# Designing a minibinder for a TraR/DksA C4-type zinc finger protein

This site on the TraR/DksA C4-type zinc finger protein from an Anaerolineae bacterium poses a mixed chemical problem. Exposed methionine, isoleucine and valine side chains lie among arginines and glutamates, so a binder must cover greasy surface while leaving charged groups a partner or access to water. The starting minibinder has 64 residues and meets the target with two helices.

Target sequence: MSKDAQEVLRAELLQARRQLADLDRQLQHKPDFEIGEGSPAIITWEMNLARRSVLLRRIDDFERALERDSAGAYGTCEYCGAQINPERLRILPHTRQCIKCANIPKGSRPSARTRQRTAE

Starting binder sequence: NSEEEKSQALSLDEAMEVEEIMMYKFEKRIEKAKKKGDKEQIMKVLKQIPKFYKILFERVLLNQ

Modelled complex:
Amino acid sequence: MSKDAQEVLRAELLQARRQLADLDRQLQHKPDFEIGEGSPAIITWEMNLARRSVLLRRIDDFERALERDSAGAYGTCEYCGAQINPERLRILPHTRQCIKCANIPKGSRPSARTRQRTAE
Amino acid sequence: NSEEEKSQALSLDEAMEVEEIMMYKFEKRIEKAKKKGDKEQIMKVLKQIPKFYKILFERVLLNQ
Repeated sequence: MSKDAQEVLRAELLQARRQLADLDRQLQHKPDFEIGEGSPAIITWEMNLARRSVLLRRIDDFERALERDSAGAYGTCEYCGAQINPERLRILPHTRQCIKCANIPKGSRPSARTRQRTAE
Repeated sequence: NSEEEKSQALSLDEAMEVEEIMMYKFEKRIEKAKKKGDKEQIMKVLKQIPKFYKILFERVLLNQ
């Protein structure tokens, strides 16, 4: 991984972790569900749970990209092994698949769990 | 805008992902209510959807 891409990815990871910590503090104050399902407070609570899921997924993706870099696999497609276009990596530093493999329907690819075992 | 409002702001990319998750939840609640024949619950979920979009849009505008 280039030093610039690594710095961007680490900065994005740090920001995502800060946002998660702030969101977890907000989630400690559960609304009273006896108020009713349609209240803005309950909808806001559910949206914050959804936002938490988005942040956790992004953190996982960033962490996996950094692990691939330390293993010398950064910048190679985990599906076909081809070098990922450097411009794609500049825009999406956490991507693990080239554009061609990223467009393959998921039902025709090996599972990520299987690839993780092989890469260990 | 206050620091609290800035912490509530959503980028467009975040909002699209949040919307996908929330609509999945609304769909599942409607499916469950349909299996039970609970028309009142179906209407309650349908009324929640516009309230959700109002809040979602407001949070995207905070990021402008």

All structures and effects on binding described here come from computation, not from experiments. Each mutant is made from the working design, the best binder so far, and compared with it.

## The first helix and the edges of the site

Problem: What do K6R and S11V, early in the binder's first helix, do?

Solution: Predicted binding is stronger, and this mutant becomes the working design. Binder Lys6 has no steady partner, whereas Arg6 lies against target Val8, Ile91 and Pro93, forms a salt bridge with Glu12 and hydrogen-bonds to the Arg90 backbone. The binder shifts, moving its Leu10 from target Arg51 to Arg58 and losing hydrogen bonds from its Ser7 and Gln8. Position 11 makes no lasting contact either way, so Arg6 is the likelier contributor, though it is not tested alone.

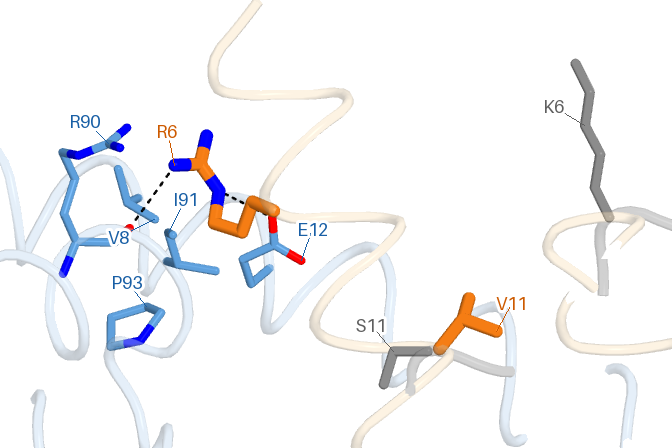
K6R and S11V near target Val8, Glu12, Arg90, Ile91 and Pro93, with the old binder overlaid on the new pose, old side chains gray, new ones orange and target residues blue. In every panel, a dashed line is a polar contact in that particular model; the text follows the consensus of the predictions, so the two can differ.

Problem: What follows from E5K and E17D in the first helix, with Q48N in the second?

Solution: Predicted binding is unchanged, and the working design stays. Binder Lys5 loses the glutamate's contacts with target Arg90 and Ile91. The shorter Asp17 still touches target Val54 but gives up salt bridges to Arg57 and Arg109, while binder residue 48 moves from target Gly38 to Ile43. These salt bridges may add little, as is common where water competes for charges.

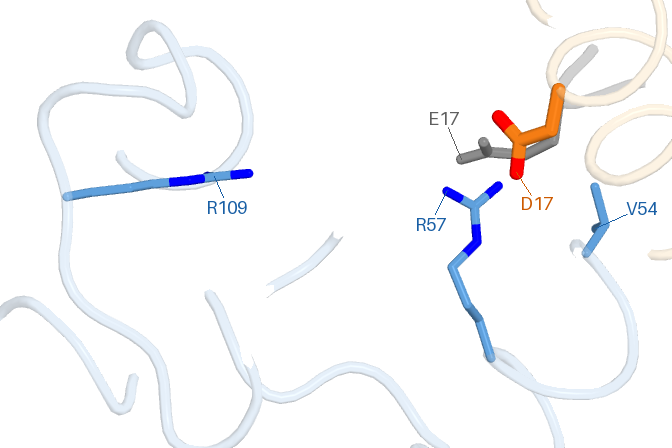
E17D beside target Val54, Arg57 and Arg109.

Problem: How does the first helix respond to S2N and E17G?

Solution: The modelled interaction stays about the same, so neither replacement is kept. Binder Gly17 has no side chain to pair with the target arginines and only grazes target Val54. Binder Asn2 rests more fully on target Arg90, which loses its salt bridge to binder Glu5. Again, the charge at position 17 appears dispensable.

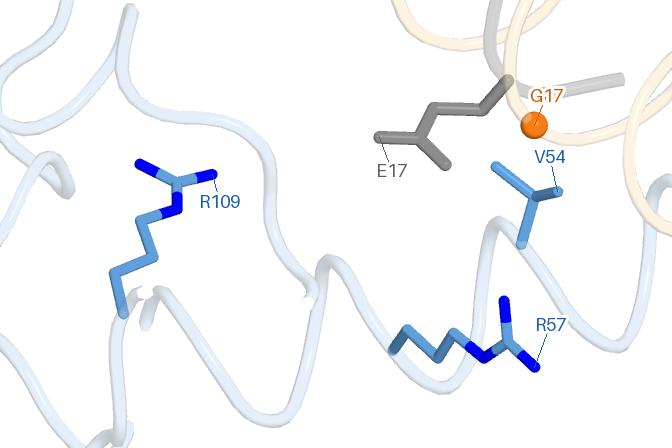
E17G with target Val54, Arg57 and Arg109.

Problem: What happens with R29E in the first helix and L56Q in the second?

Solution: No real change in affinity is expected, and the mutant is set aside. Reversing the charge at binder position 29 breaks its salt bridge with target Glu46, but binder Lys25 takes over that partner, which may compensate. Binder Gln56 retains only a faint contact with target Met47.

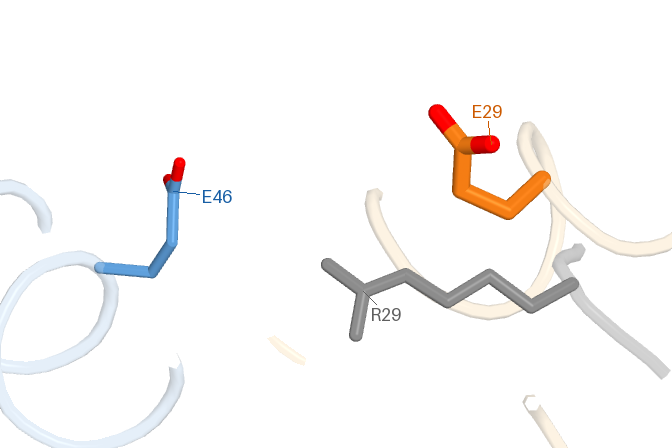
R29E and target Glu46.

Problem: What is the effect of E5L and D13E together with R59F, late in the second helix?

Solution: The combination is expected to enhance affinity, and all three replacements enter the working design. Binder Arg59 sits against the like-charged target Arg51; Phe59 keeps that packing without the charge and also reaches target Met47. Binder Leu5 still touches target Ile91 but cannot form the Arg90 salt bridge, while binder Glu13 preserves the pairing with target Arg58. Less repulsion and more nonpolar contact at position 59 are plausible reasons, although the three effects cannot be separated.

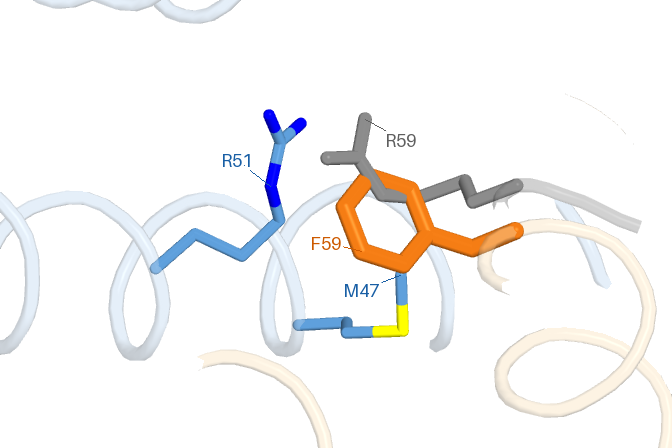
R59F beside target Met47 and Arg51.

## The target's loops and central helical face

Problem: Does Q48K, alone in the second helix, make a difference?

Solution: Predicted binding is essentially unchanged, and Gln48 stays. Binder Lys48 keeps the contacts with target Gly38 and Ile43, adds packing and a backbone hydrogen bond at Glu37, and pairs with Glu46. The cost of ordering and partly dehydrating a lysine may cancel those gains.

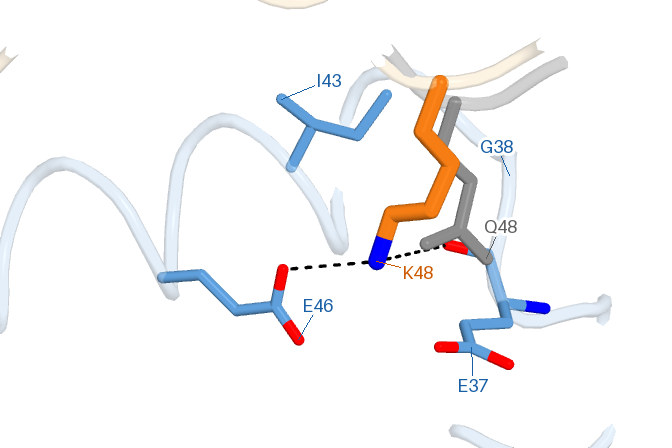
Q48K among target Glu37, Gly38, Ile43 and Glu46.

Problem: How does a mutant carrying R6Y, E14D and I55Q fare?

Solution: Its predicted binding is about level with the working design's, and it is not adopted. Binder Tyr6 loses arginine's salt bridge but lies along target Val8, Glu12, Leu92 and Pro93 and hydrogen-bonds to His94, suggesting that a ring can also fill this site. Binder Asp14 pairs with target Arg58 instead of Arg51. In the second helix, Gln55 trades packing against target Pro40 and Met47 for hydrogen bonds to Thr44 and the Pro40 backbone.

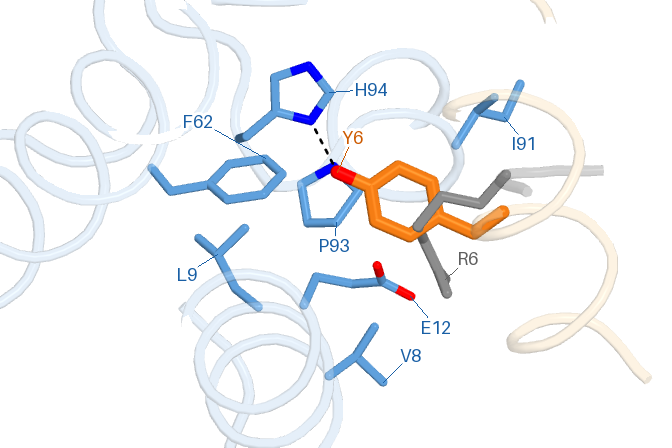
R6Y with nearby target residues including Val8, Glu12, Pro93 and His94.

Problem: What do V18K and E20D do in the middle of the first helix?

Solution: Predicted binding is far weaker, and both are discarded. Binder Val18 nestles against target Met47, Ala50 and Arg51, while binder Glu20 has no stable contact. The mutant cannot be placed reliably, so its contacts are unknown. A long, positive lysine probably fits poorly into a snug site beside an arginine.

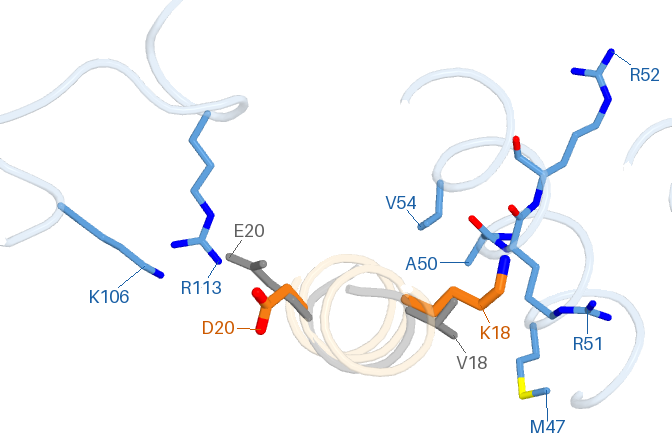
V18K and E20D overlaid on the earlier pose, with target residues including Met47, Ala50, Arg51 and Val54.

Problem: What about V18M and M22K in the first helix, with K44L in the second?

Solution: The modelled interaction gets much weaker, and the working design stands. Before replacement, binder Val18 and Met22 together cover target Glu46, Met47, Ala50 and Arg51, and binder Lys44 touches target Gly36. No trustworthy pose emerges afterward. Crowding at position 18 would fit both the methionine and lysine results, but a charge at position 22 could also be responsible.

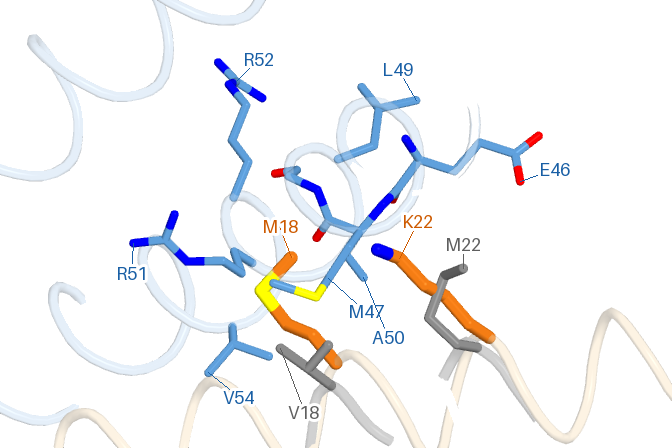
M22K and V18M overlaid on the earlier pose, with target residues including Glu46, Met47, Ala50 and Arg51.

## Around the target's arginines

Problem: How do R6K, A9L and E13Q in the first helix affect the design?

Solution: They are expected to reduce affinity and are not carried forward. Binder Lys6 merely brushes target Arg90, losing arginine's broad contacts, and binder Gln13 gives up the salt bridge with target Arg58. Binder Leu9 finds no steady partner, and Leu10 stops packing against target Arg58. Losses at either position 6 or 13 could explain the result.

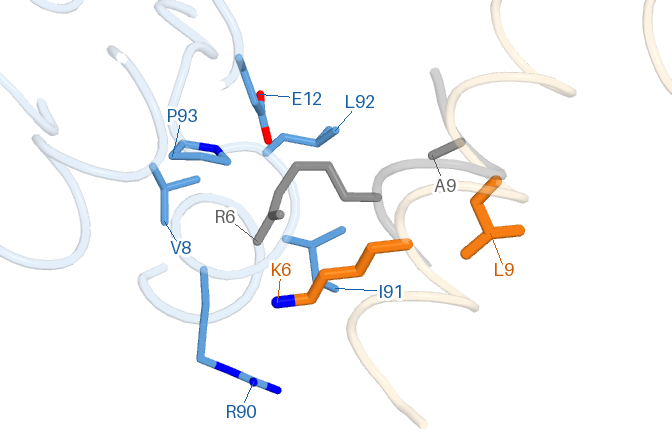
R6K and A9L near target Val8, Glu12 and the loop from Arg90 to Pro93.

Problem: What does adding a hydroxyl through F59Y do?

Solution: Predicted binding holds steady, so Phe59 remains. Either binder ring lies against target Met47 and Arg51, and tyrosine adds a hydrogen bond to Arg51. The shared ring packing seems to matter more than that bond.

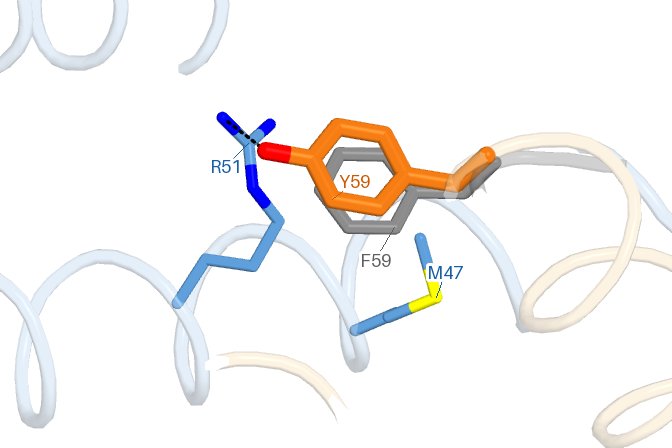
F59Y next to target Met47 and Arg51.

Problem: What comes of pairing R6K with K44E?

Solution: Predicted binding is reduced, and the pair is dropped. Binder Lys6 keeps the salt bridge with target Glu12 but loses the packing against Val8, Ile91 and Pro93 and the bond to the Arg90 backbone. Binder Leu10 again loses its packing with target Arg58, while binder Glu44 hydrogen-bonds to the target's Gly38 backbone. Positive charge alone seems insufficient at position 6, though K44E may contribute.

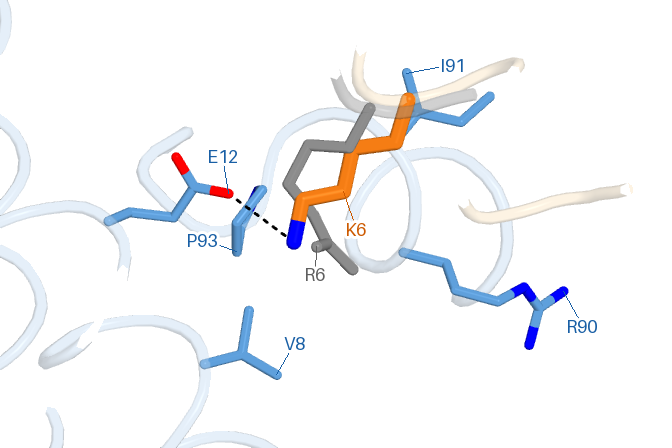
R6K with target Val8, Glu12, Arg90, Ile91 and Pro93.

Problem: What is the result of E14Y, E20Q and R29H along the first helix?

Solution: The modelled interaction gets weaker, and none is retained. Binder Tyr14 spreads over target Arg51, Val54, Leu55 and Arg58 but forms no salt bridge, and binder His29 loses target Glu46. Farther away, binder Phe52 leaves target Ile43 and binder Phe59 leaves target Met47. The bulky tyrosine may disturb the second helix's seating, but its effect is not isolated.

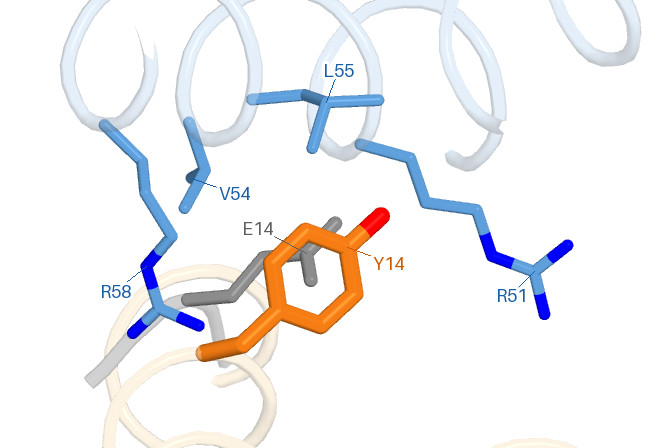
E14Y against target Arg51, Val54, Leu55 and Arg58.

Problem: How does E14N behave on its own?

Solution: Predicted binding is improved, and Asn14 joins the working design. It keeps the contact with target Val54 and exchanges the Arg51 salt bridge for a hydrogen bond to Arg58. Binder Leu10, Glu13 and Glu17 gain contacts with target Phe62, His94 and Arg58, respectively. Binder Arg6 loses target Glu12, and the Leu10 backbone loses its bond to target Arg58. A short, neutral side chain may let this stretch of helix settle more favorably.

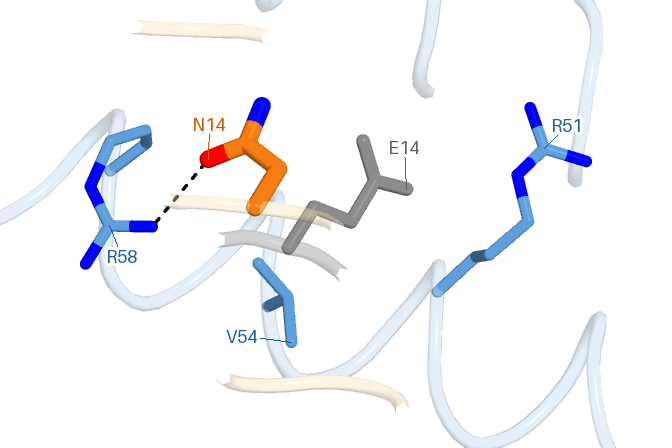
E14N beside target Arg51, Val54 and Arg58.

Problem: What happens when R6K, E17L and E27N are combined?

Solution: Predicted binding is much weaker, and the mutant is rejected. Binder Lys6 touches target Arg90 and Ile91 but loses Val8, Pro93 and the backbone hydrogen bond. Binder Leu17 keeps target Val54 without pairing to Arg57 or Arg58, and binder position 27 has no steady contact either way. Target Arg58 also loses binder Leu10 and Glu13. Since earlier mutants tolerate losing Glu17, the large drop may reflect these combined losses.

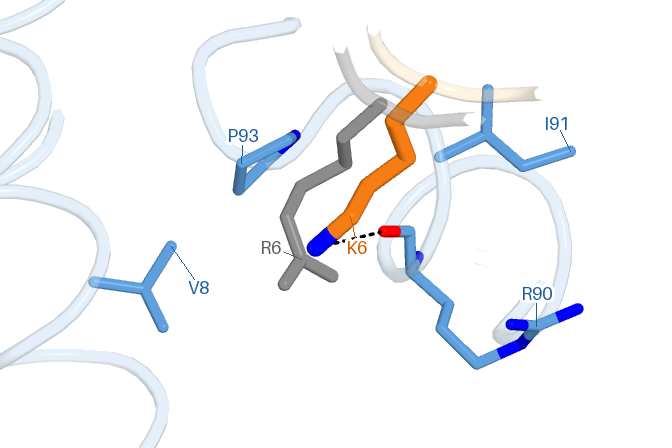
R6K near target Val8, Arg90, Ile91 and Pro93.

Problem: What do E27K and E31K in the first helix do alongside I55L in the second?

Solution: Expected affinity is about the same, and the working design is retained. Binder positions 27 and 31 lack steady target contacts with either charge. Binder Leu55 keeps target Met47 and swaps Ile43 for Thr44, while binder Gln41 and Gln48 let go of target Glu37, suggesting some latitude along this edge.

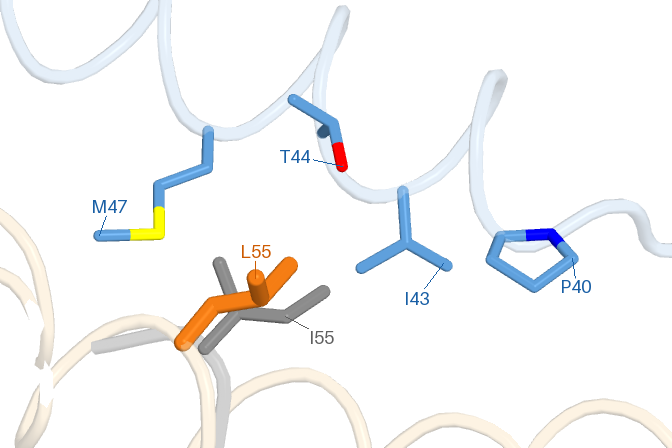
I55L among target Pro40, Ile43, Thr44 and Met47.

## The whole interface

The best design overall carries E5L, K6R, S11V, D13E, E14N and R59F. Its predicted binding is far stronger than the starting binder's, and its interface is modelled with confidence.

Final binder sequence: NSEELRSQALVLENAMEVEEIMMYKFEKRIEKAKKKGDKEQIMKVLKQIPKFYKILFEFVLLNQ

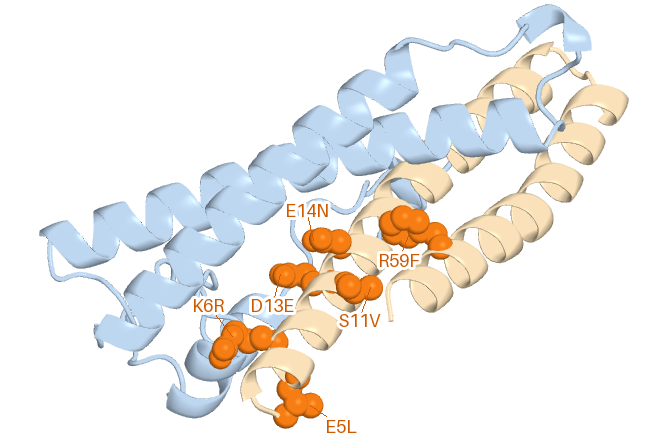
The final complex, with the target pale blue, the binder pale orange and side chains that differ from the start as orange spheres.

The predictions favor a nonpolar center, with compact Val18 and with Ile21 and Met22 around target Ala50. Binder Phe52, Ile55 and Leu56 cover the target's Ile43 and Met47 patch, and an aromatic ring at position 59, phenylalanine or tyrosine, spans target Met47 and Arg51.

Along the first helix, they favor a broad side chain at position 6, arginine or possibly tyrosine, that reaches target Val8 and Pro93. Target Arg58 is best served by nonpolar Leu10, acidic Glu13 and small, neutral Asn14, the only replacement that improves predicted binding when tested alone. Salt bridges from binder positions 5 and 17 look more negotiable, and extra polar bonds at 48 and 59 bring no predicted gain.

The choices to avoid, all inferred from mutants with several replacements, are lysine at position 6, a bulky ring at 14, longer side chains at 18 and positive charge at 18 or 22.